# Designing an antibody Fv against a putative transcriptional regulator

The target is a putative transcriptional regulator from Actinomycetes.

Target sequence: MEDGVTLPQFRMLVVLSTQGATNLVALAELLQVAPSTAMRMVDRLIAAGLADRQINPDNRRETLLQLTADGRRMVEDVTARRRAEIAAIVERLAPTQRAALVDALTAFNEAGGEPPVPAASDSELHPLGWTTV

Starting Fv, each chain numbered sequentially: VH: QVQLVQSGAEVKKPGASVKVSCKASGYTFTSSIMVWVRQAPGQGLEWMGDLHPKEGYAFYSENFKGRVTMTRDTSTSTVYMELSSLRSEDTAVYYCARDNVRLDVVDHWGQGTLVTVSS VL: DIQMTQSPSSLSASVGDRVTITCQASQDIESLLSWYQQKPGKAPKLLIYYADRLEDGVPSRFSGSGSGQDYTLTISSLQPEDFATYYCLQIWSLPDTFGQGTKLEIK

Backbone model:
């Protein structure tokens, strides 16, 4: 909830960022919440100026939801801050600790049936929010 | 600083209507949600609905649907709540409150407006 | 609708006591839970938001905790001015719902 966004707000912003314009039902399904919950989340983002409604150009009876420029900027800013925070933590680790962390994450990914990832630095490895969306 | 100033106390007879105003200052009126909450004497807080000032639409509690209407005037930064077909059970203090949608919190409240419904 | 069940409905405690008040939601509300203090004749005042964030100007003896369905307000060392009724509010899903309130009396 730092810097003007809560975790639920951030999840909605990320979904809209990756999906582009989408309708409420699809958004509720992606977030695995009831439609009344998704509606509340979206209405709050619209009031905050982070999302807006537009009529679907291919179906005038459908309203699509999308990020505003401010909403996209918010996703970018939060993602950059998270990346910087993770980088700062990684830099405080001893080289052997960093290597052990990479080994542990690689083993975790392999146990999950994923192919090994090249030893990249910190920004694109983690499935749980350590990376850009 | 955020301030919400409500209209004064009202005494009404059953069957009448009441319209309470809430004037907002200290923030951008159209960038938040305005909530209405009531509290009957000795009772808890009851959400009545909220109004989205930018677009002017509202969501109402089913307990009041059909009797409550919320409107706003963006030029005066004022929200109105009108409750019709008043009953003695509608005697309560009515509050407006700001939902700070960036922080996901109802963070500021008006001083309250006592509405008394008596024959 | 999400029901918010607050416990206890009332309690008495002495100055200096540690007090806890709980609020249970009928479903996960993703920490979109706030706590309010209301004194007689006054509007509610925000204490805690997003389950555990202290509002500016609120004394540090107040703290919040919890996640999912279960939330707690703690007053670490009760003061005479803490006599009030306390409410939780969820705003995760429409309709917004309050707990029933907890009346705190100081012995």
């Amino acid at each position: 909830m730092e810097d003007g966004v809560t975790l639920p707000q951030f999840r909605m912003l990320v979904v809209l960022s990756t999906q582009g314009a989408t309708n409420l039902v699809a958004l509720a399904e992606l977030l695995q919440v009831a439609p009344s919950t998704a509606m509340r989340m979206v209405d709050r983002l619209i009031a905050a100026g982070l999302a807006d409604r537009q009529i679907n150009p291919d179906n005038r009876r459908e309203t699509l939801l999308q990020l505003t420029a401010d909403g996209r900027r918010m996703v970018e800013d939060v993602t950059a801050r998270r990346r910087a925070e993770i980088a700062a933590i990684v830099e405080r680790l001893a080289p052997t600790q960093r290597a052990a962390l990479v080994d542990a994450l690689t083993a975790f990914n392999e146990a999950g049936g994923e192919p090994p990832v090249p030893a990249a630095s910190d920004s694109e490895l983690h499935p749980l929010g350590w990376t850009t969306v | 600083q955020v301030q919400l100033v409500q209209s004064g106390a009202e005494v009404k007879k059953p069957g009448a209507s009441v319209k309470v105003s809430c004037k907002a200052s200290g923030y951008t009126f159209t960038s938040s949600i305005m909530v209405w909450v009531r509290q009957a004497p000795g009772q808890g807080l009851e959400w009545m609905g909220d109004l989205h000032p930018k677009e002017g639409y509202a969501f109402y509690s089913e307990n009041f649907k059909g009797r409550v209407t919320m409107t706003r005037d963006t030029s005066t930064s004022t929200v109105y709540m009108e409750l019709s077909s008043l009953r003695s059970e509608d005697t309560a203090v009515y509050y407006c409150a700001r939902d700070n949608v960036r922080l996901d919190v109802v963070d500021h409240w008006g001083q309250g407006t006592l509405v008394t419904v008596s024959s | 609708d999400i029901q918010m069940t607050q416990s206890p409905s009332s309690l008495s405690a002495s100055v200096g006591d540690r007090v806890t008040i709980t609020c249970q939601a009928s479903q996960d509300i993703e920490s979109l839970l706030s706590w309010y203090q209301q004194k007689p004749g006054k509007a509610p005042k925000l204490l805690i938001y997003y389950a555990d964030r202290l509002e500016d100007g609120v004394p540090s003896r107040f703290s919040g905790s919890g996640s999912g369905q279960d939330y707690t307000l703690t007053i670490s060392s009760l003061q005479p001015e803490d006599f009030a009724t306390y409410y939780c509010l969820q705003i995760w899903s429409l309709p917004d719902t309050f707990g029933q309130g907890t009346k705190l009396e100081i012995k």

All structures and binding effects here are computed predictions, not experimental findings.

## 1. VH V101S + VL D96K

How does binding shift, if at all, with this variant?

Result: It is predicted to shift sharply downward. No reliable complex emerges, so the cause is uncertain. Serine shrinks VH V101's nonpolar surface against target R44, A47 and A48, while lysine puts a like charge where VL D96 pairs with target R40.

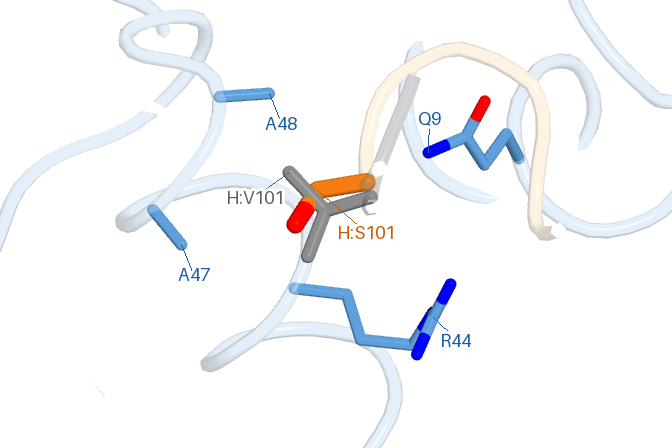
VH V101S (old side chain gray, new orange) with target Q9, R44, A47 and A48 (blue). These views use one predicted model apiece and draw its polar contacts as dashes; the description keeps to bonds found in a majority of the models.

## 2. VL E30W + VL W92F

Might this variant be expected to bind more poorly?

Result: No; it is expected to bind better, and becomes the parent. VL W30 trades a salt bridge to target R11 for packing against P8, R11, V33 and M41. The smaller VL F92 retains only target T37. Tryptophan thus covers the same nonpolar patch from another loop, perhaps with a better fit.

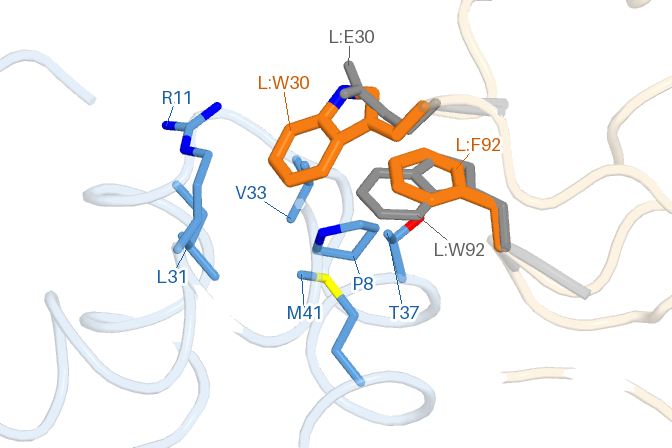
VL E30W + VL W92F with target P8, R11, V33, T37 and M41.

## 3. VH V101Q + VL W30Y

Up, down or flat: where does binding go?

Result: Far down, by prediction, with no dependable pose to inspect. Glutamine may be too long and polar for VH V101's place beside target A47 and A48, and tyrosine may cover less of the nonpolar patch.

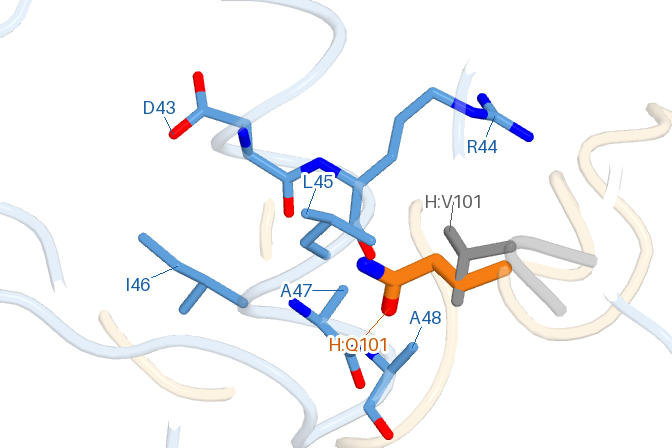
VH V101Q, overlaid on the parent's pose, with target R44, A47 and A48.

## 4. VL W30R + VL R53F

Does this pair leave binding better or worse than the parent's?

Result: Much worse, as modelled, and the binding geometry is unresolved. Arginine at VL 30 might be repelled by target R11, while phenylalanine cannot reproduce VL R53's hydrogen bond to the target's M1 backbone.

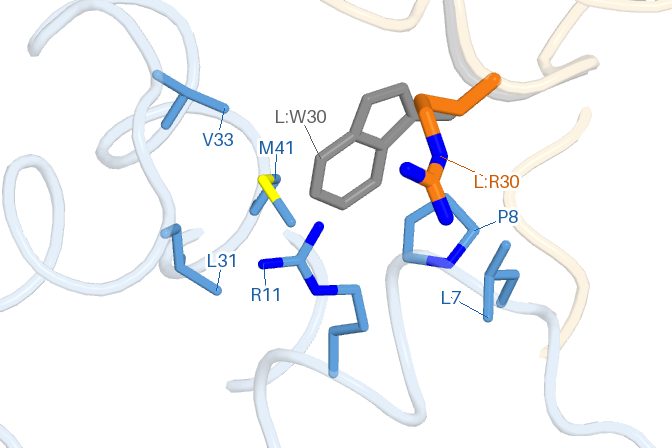
VL W30R, overlaid on the parent's pose, with target P8, R11, V33 and M41.

## 5. VH R102K + VL W30D

Which way, if any, do these mutations shift binding?

Result: Predicted binding falls steeply. VL D30 forms a salt bridge with target R11 and still meets P8, but abandons V33 and M41. VH K102 loses the backbone hydrogen bond to target Q9 and the contact with A48. The restored charge pair apparently cannot cover these losses.

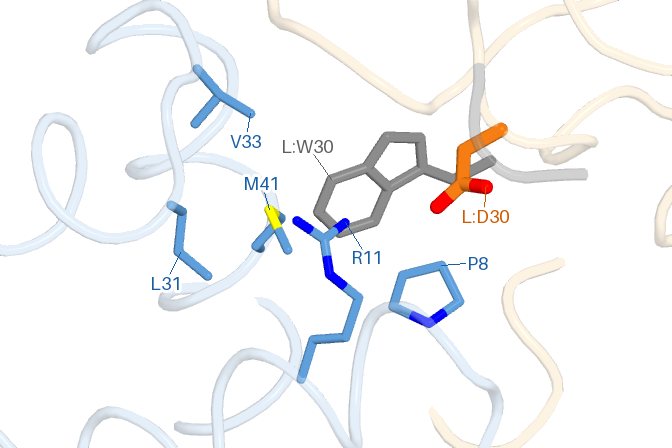
VL W30D with target P8, R11, V33 and M41.

## 6. VH H52N + VH R102W

Should we expect poorer binding here?

Result: Yes, poorer binding is expected. VH N52 hydrogen-bonds to target D43, but VH Y57 loses its bonds to target D43 and R53. VH W102 rests against target A48 and L50 without the backbone bond to Q9. The lost polar contacts may outweigh the gains.

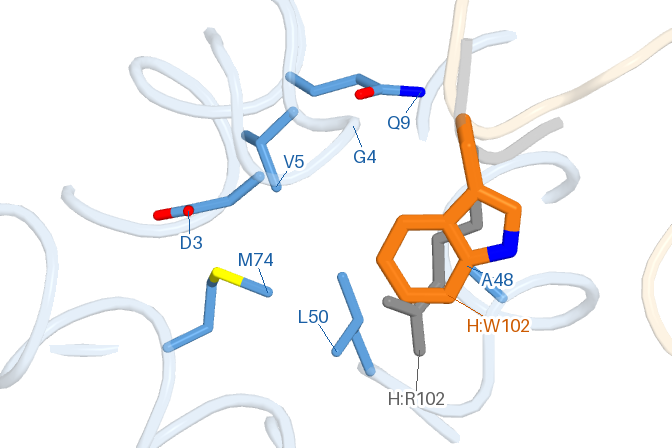
VH R102W with target Q9, A48 and L50.

## 7. VH E55D + VL F92K

Is binding up, down or flat after this pair?

Result: Down a long way in the prediction. VH D55 keeps the salt bridge to target R53 and VL K92 still meets target T37, so direct contacts explain little. The cost may be indirect, as VH Y57 again loses its hydrogen bonds to target D43 and R53.

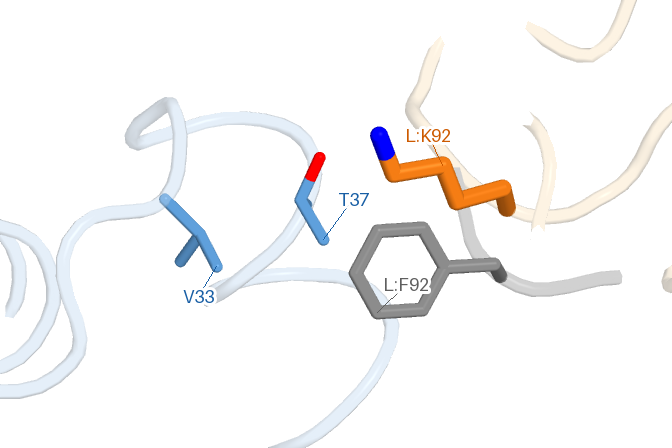
VL F92K with target V33 and T37.

## 8. VL W30M + VL D96W

Is this variant a better or worse binder than the parent?

Result: Far worse, as computed. VL M30 reaches only target P8, and VL W96 lies against target R40 with no charge to balance it. VL S93 also loses its hydrogen bonds to target S36 and T37, suggesting that the bulky ring disturbs its loop.

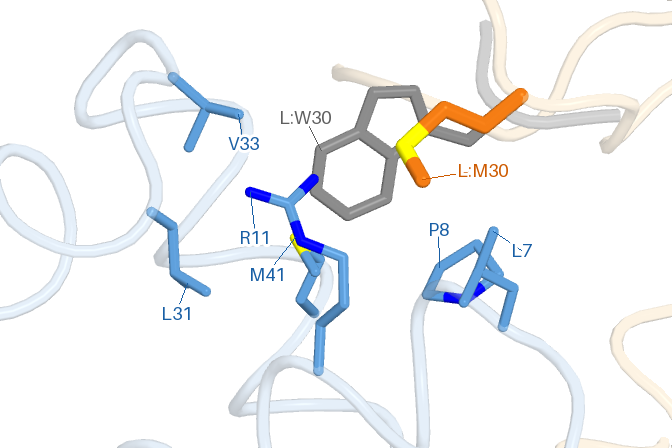
VL W30M with target P8, R11, V33 and M41.

## 9. VH I33Q + VH D99Y

Does binding shift with these mutations, and how?

Result: A large downward shift is predicted, without a trustworthy bound structure. Tyrosine removes the charge that pairs VH D99 with target R40 and R44, and glutamine puts a polar group where VH I33 meets target R44 and A47. Either could be responsible.

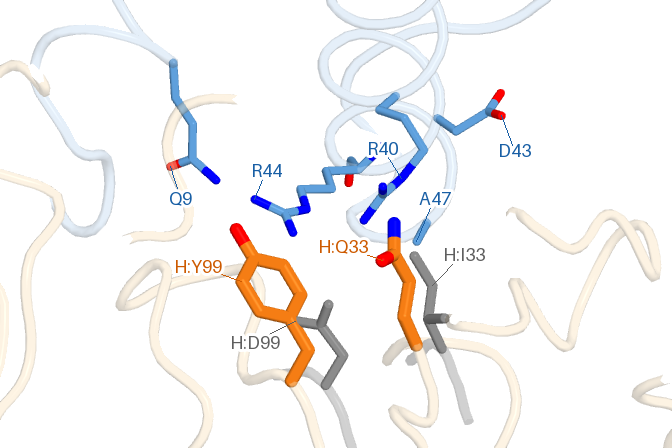
VH I33Q + VH D99Y with target R40, D43, R44 and A47.

## 10. VL I91D + VL L94Y

Might this variant hold the target more weakly?

Result: No; stronger binding is predicted, and it becomes the parent. Where isoleucine only grazes the target, VL D91 makes a salt bridge and a backbone hydrogen bond to target R44. VL Y94 keeps leucine's contact with target R40, adds M39, and hydrogen-bonds to D43 and, backbone to backbone, S36. Both mutations plausibly suit this charged helix.

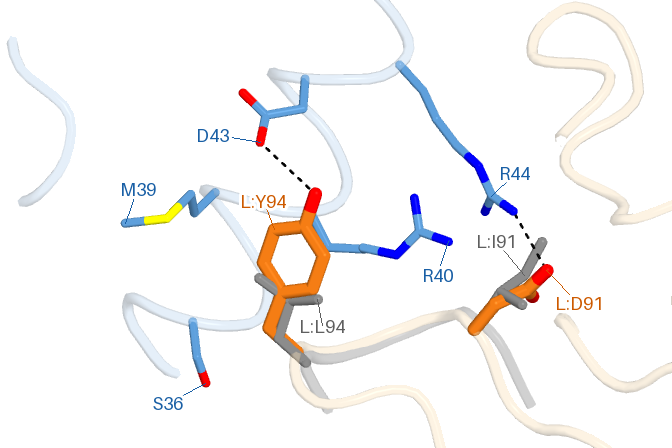
VL I91D + VL L94Y with target S36, M39, R40, D43 and R44.

## 11. VH S31N + VH D99A

Up, down or flat for this variant?

Result: Predicted binding is sharply down. VH 31 only brushes target A47 either way. The likelier cause is VH A99, which gives up the salt bridges to target R40 and R44. Hydrogen bonds from VH R102 and VH D104 to target Q9 also disappear.

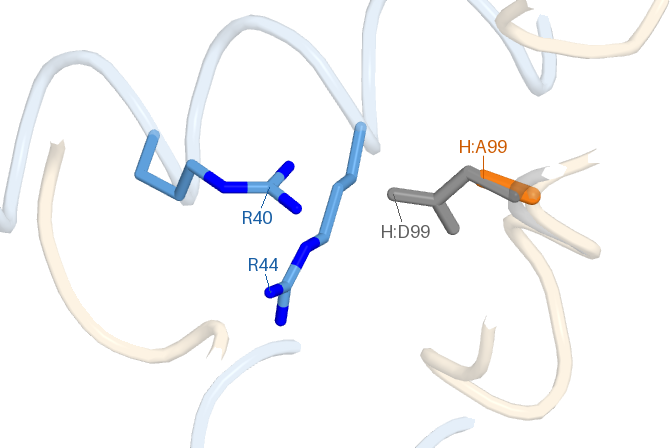
VH D99A with target R40 and R44.

## 12. VH V101I + VL Y94Q

With these mutations, is the Fv's hold on the target tighter or looser than the parent's?

Result: Much looser, the model predicts. VH I101 keeps valine's contacts, whereas VL Q94 retains target R40 but loses S36, M39 and D43. That points toward the missing tyrosine, although isoleucine's extra bulk may contribute, since VH I33 loses contact with target D43 and A47.

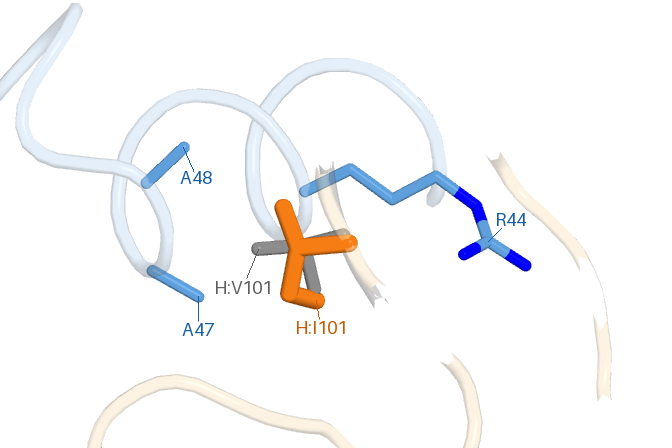
VH V101I with target R44, A47 and A48.

## 13. VH L103V + VL D96G

What shift in binding, if any, follows this pair?

Result: A downward shift is predicted. The shorter VH V103 no longer reaches target M1, and VL G96 forfeits the salt bridge to target R40. Glycine may also loosen its loop, as VL Y94 loses its backbone bond to target S36.

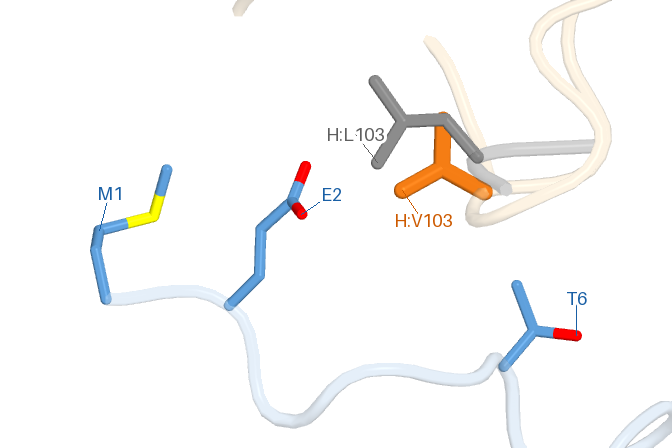
VH L103V with target M1, E2 and T6.

## 14. VH D50N + VH R102F

Would this variant be expected to bind less well?

Result: No; predicted binding improves, and both mutations are kept. VH F102 preserves the backbone bond to target Q9 and adds packing against A48, while VL W30 gains target L31. VH N50 surrenders a salt bridge to target R40, perhaps affordable because VH D99 and VL D96 still pair with it.

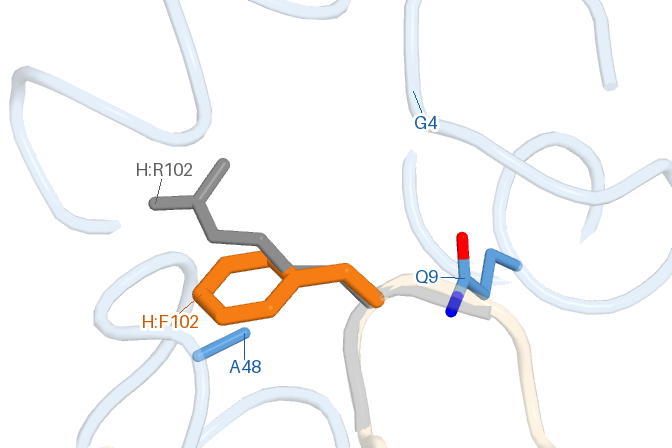
VH R102F with target G4, Q9 and A48.

## Which design is best overall?

Variant 14 is best and is predicted to bind far better than the start. It carries VH D50N + R102F and VL E30W + I91D + W92F + L94Y.

Final Fv: VH: QVQLVQSGAEVKKPGASVKVSCKASGYTFTSSIMVWVRQAPGQGLEWMGNLHPKEGYAFYSENFKGRVTMTRDTSTSTVYMELSSLRSEDTAVYYCARDNVFLDVVDHWGQGTLVTVSS VL: DIQMTQSPSSLSASVGDRVTITCQASQDIWSLLSWYQQKPGKAPKLLIYYADRLEDGVPSRFSGSGSGQDYTLTISSLQPEDFATYYCLQDFSYPDTFGQGTKLEIK

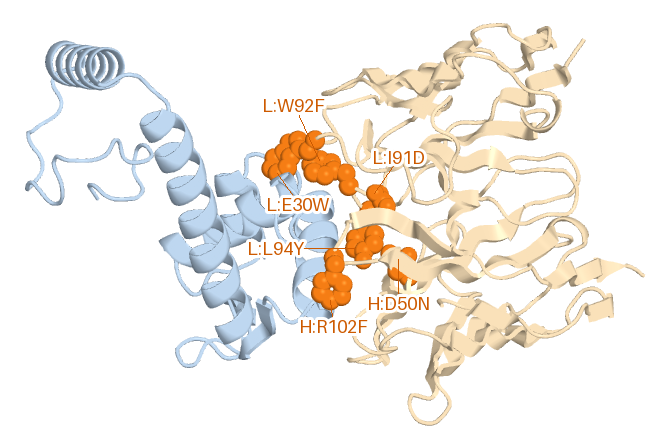
The final complex, with the target pale blue, the binder pale orange and mutated side chains as orange spheres.

## What does this target want from a binder?

Because mutations come in pairs, preferences at single positions are inferences. The predictions favor aspartates at VH 99, VH 104, VL 91 and VL 96 around target R40 and R44, while VH 50 can be neutral.

They also favor well-placed aromatics: VL W30 over target P8, V33 and M41, VL F92 beside target T37, VL Y94 reaching target M39 and D43, and VH F102 against target A48. Compact valine suits VH 101.

The favored designs keep VH Y57 hydrogen-bonded to target D43 and R53, and the backbone of VH 101 and 102 bonded to target Q9. The predictions argue against disturbing those bonds, removing the acid at VH 99 or VL 96, or putting smaller or charged residues at VL 30.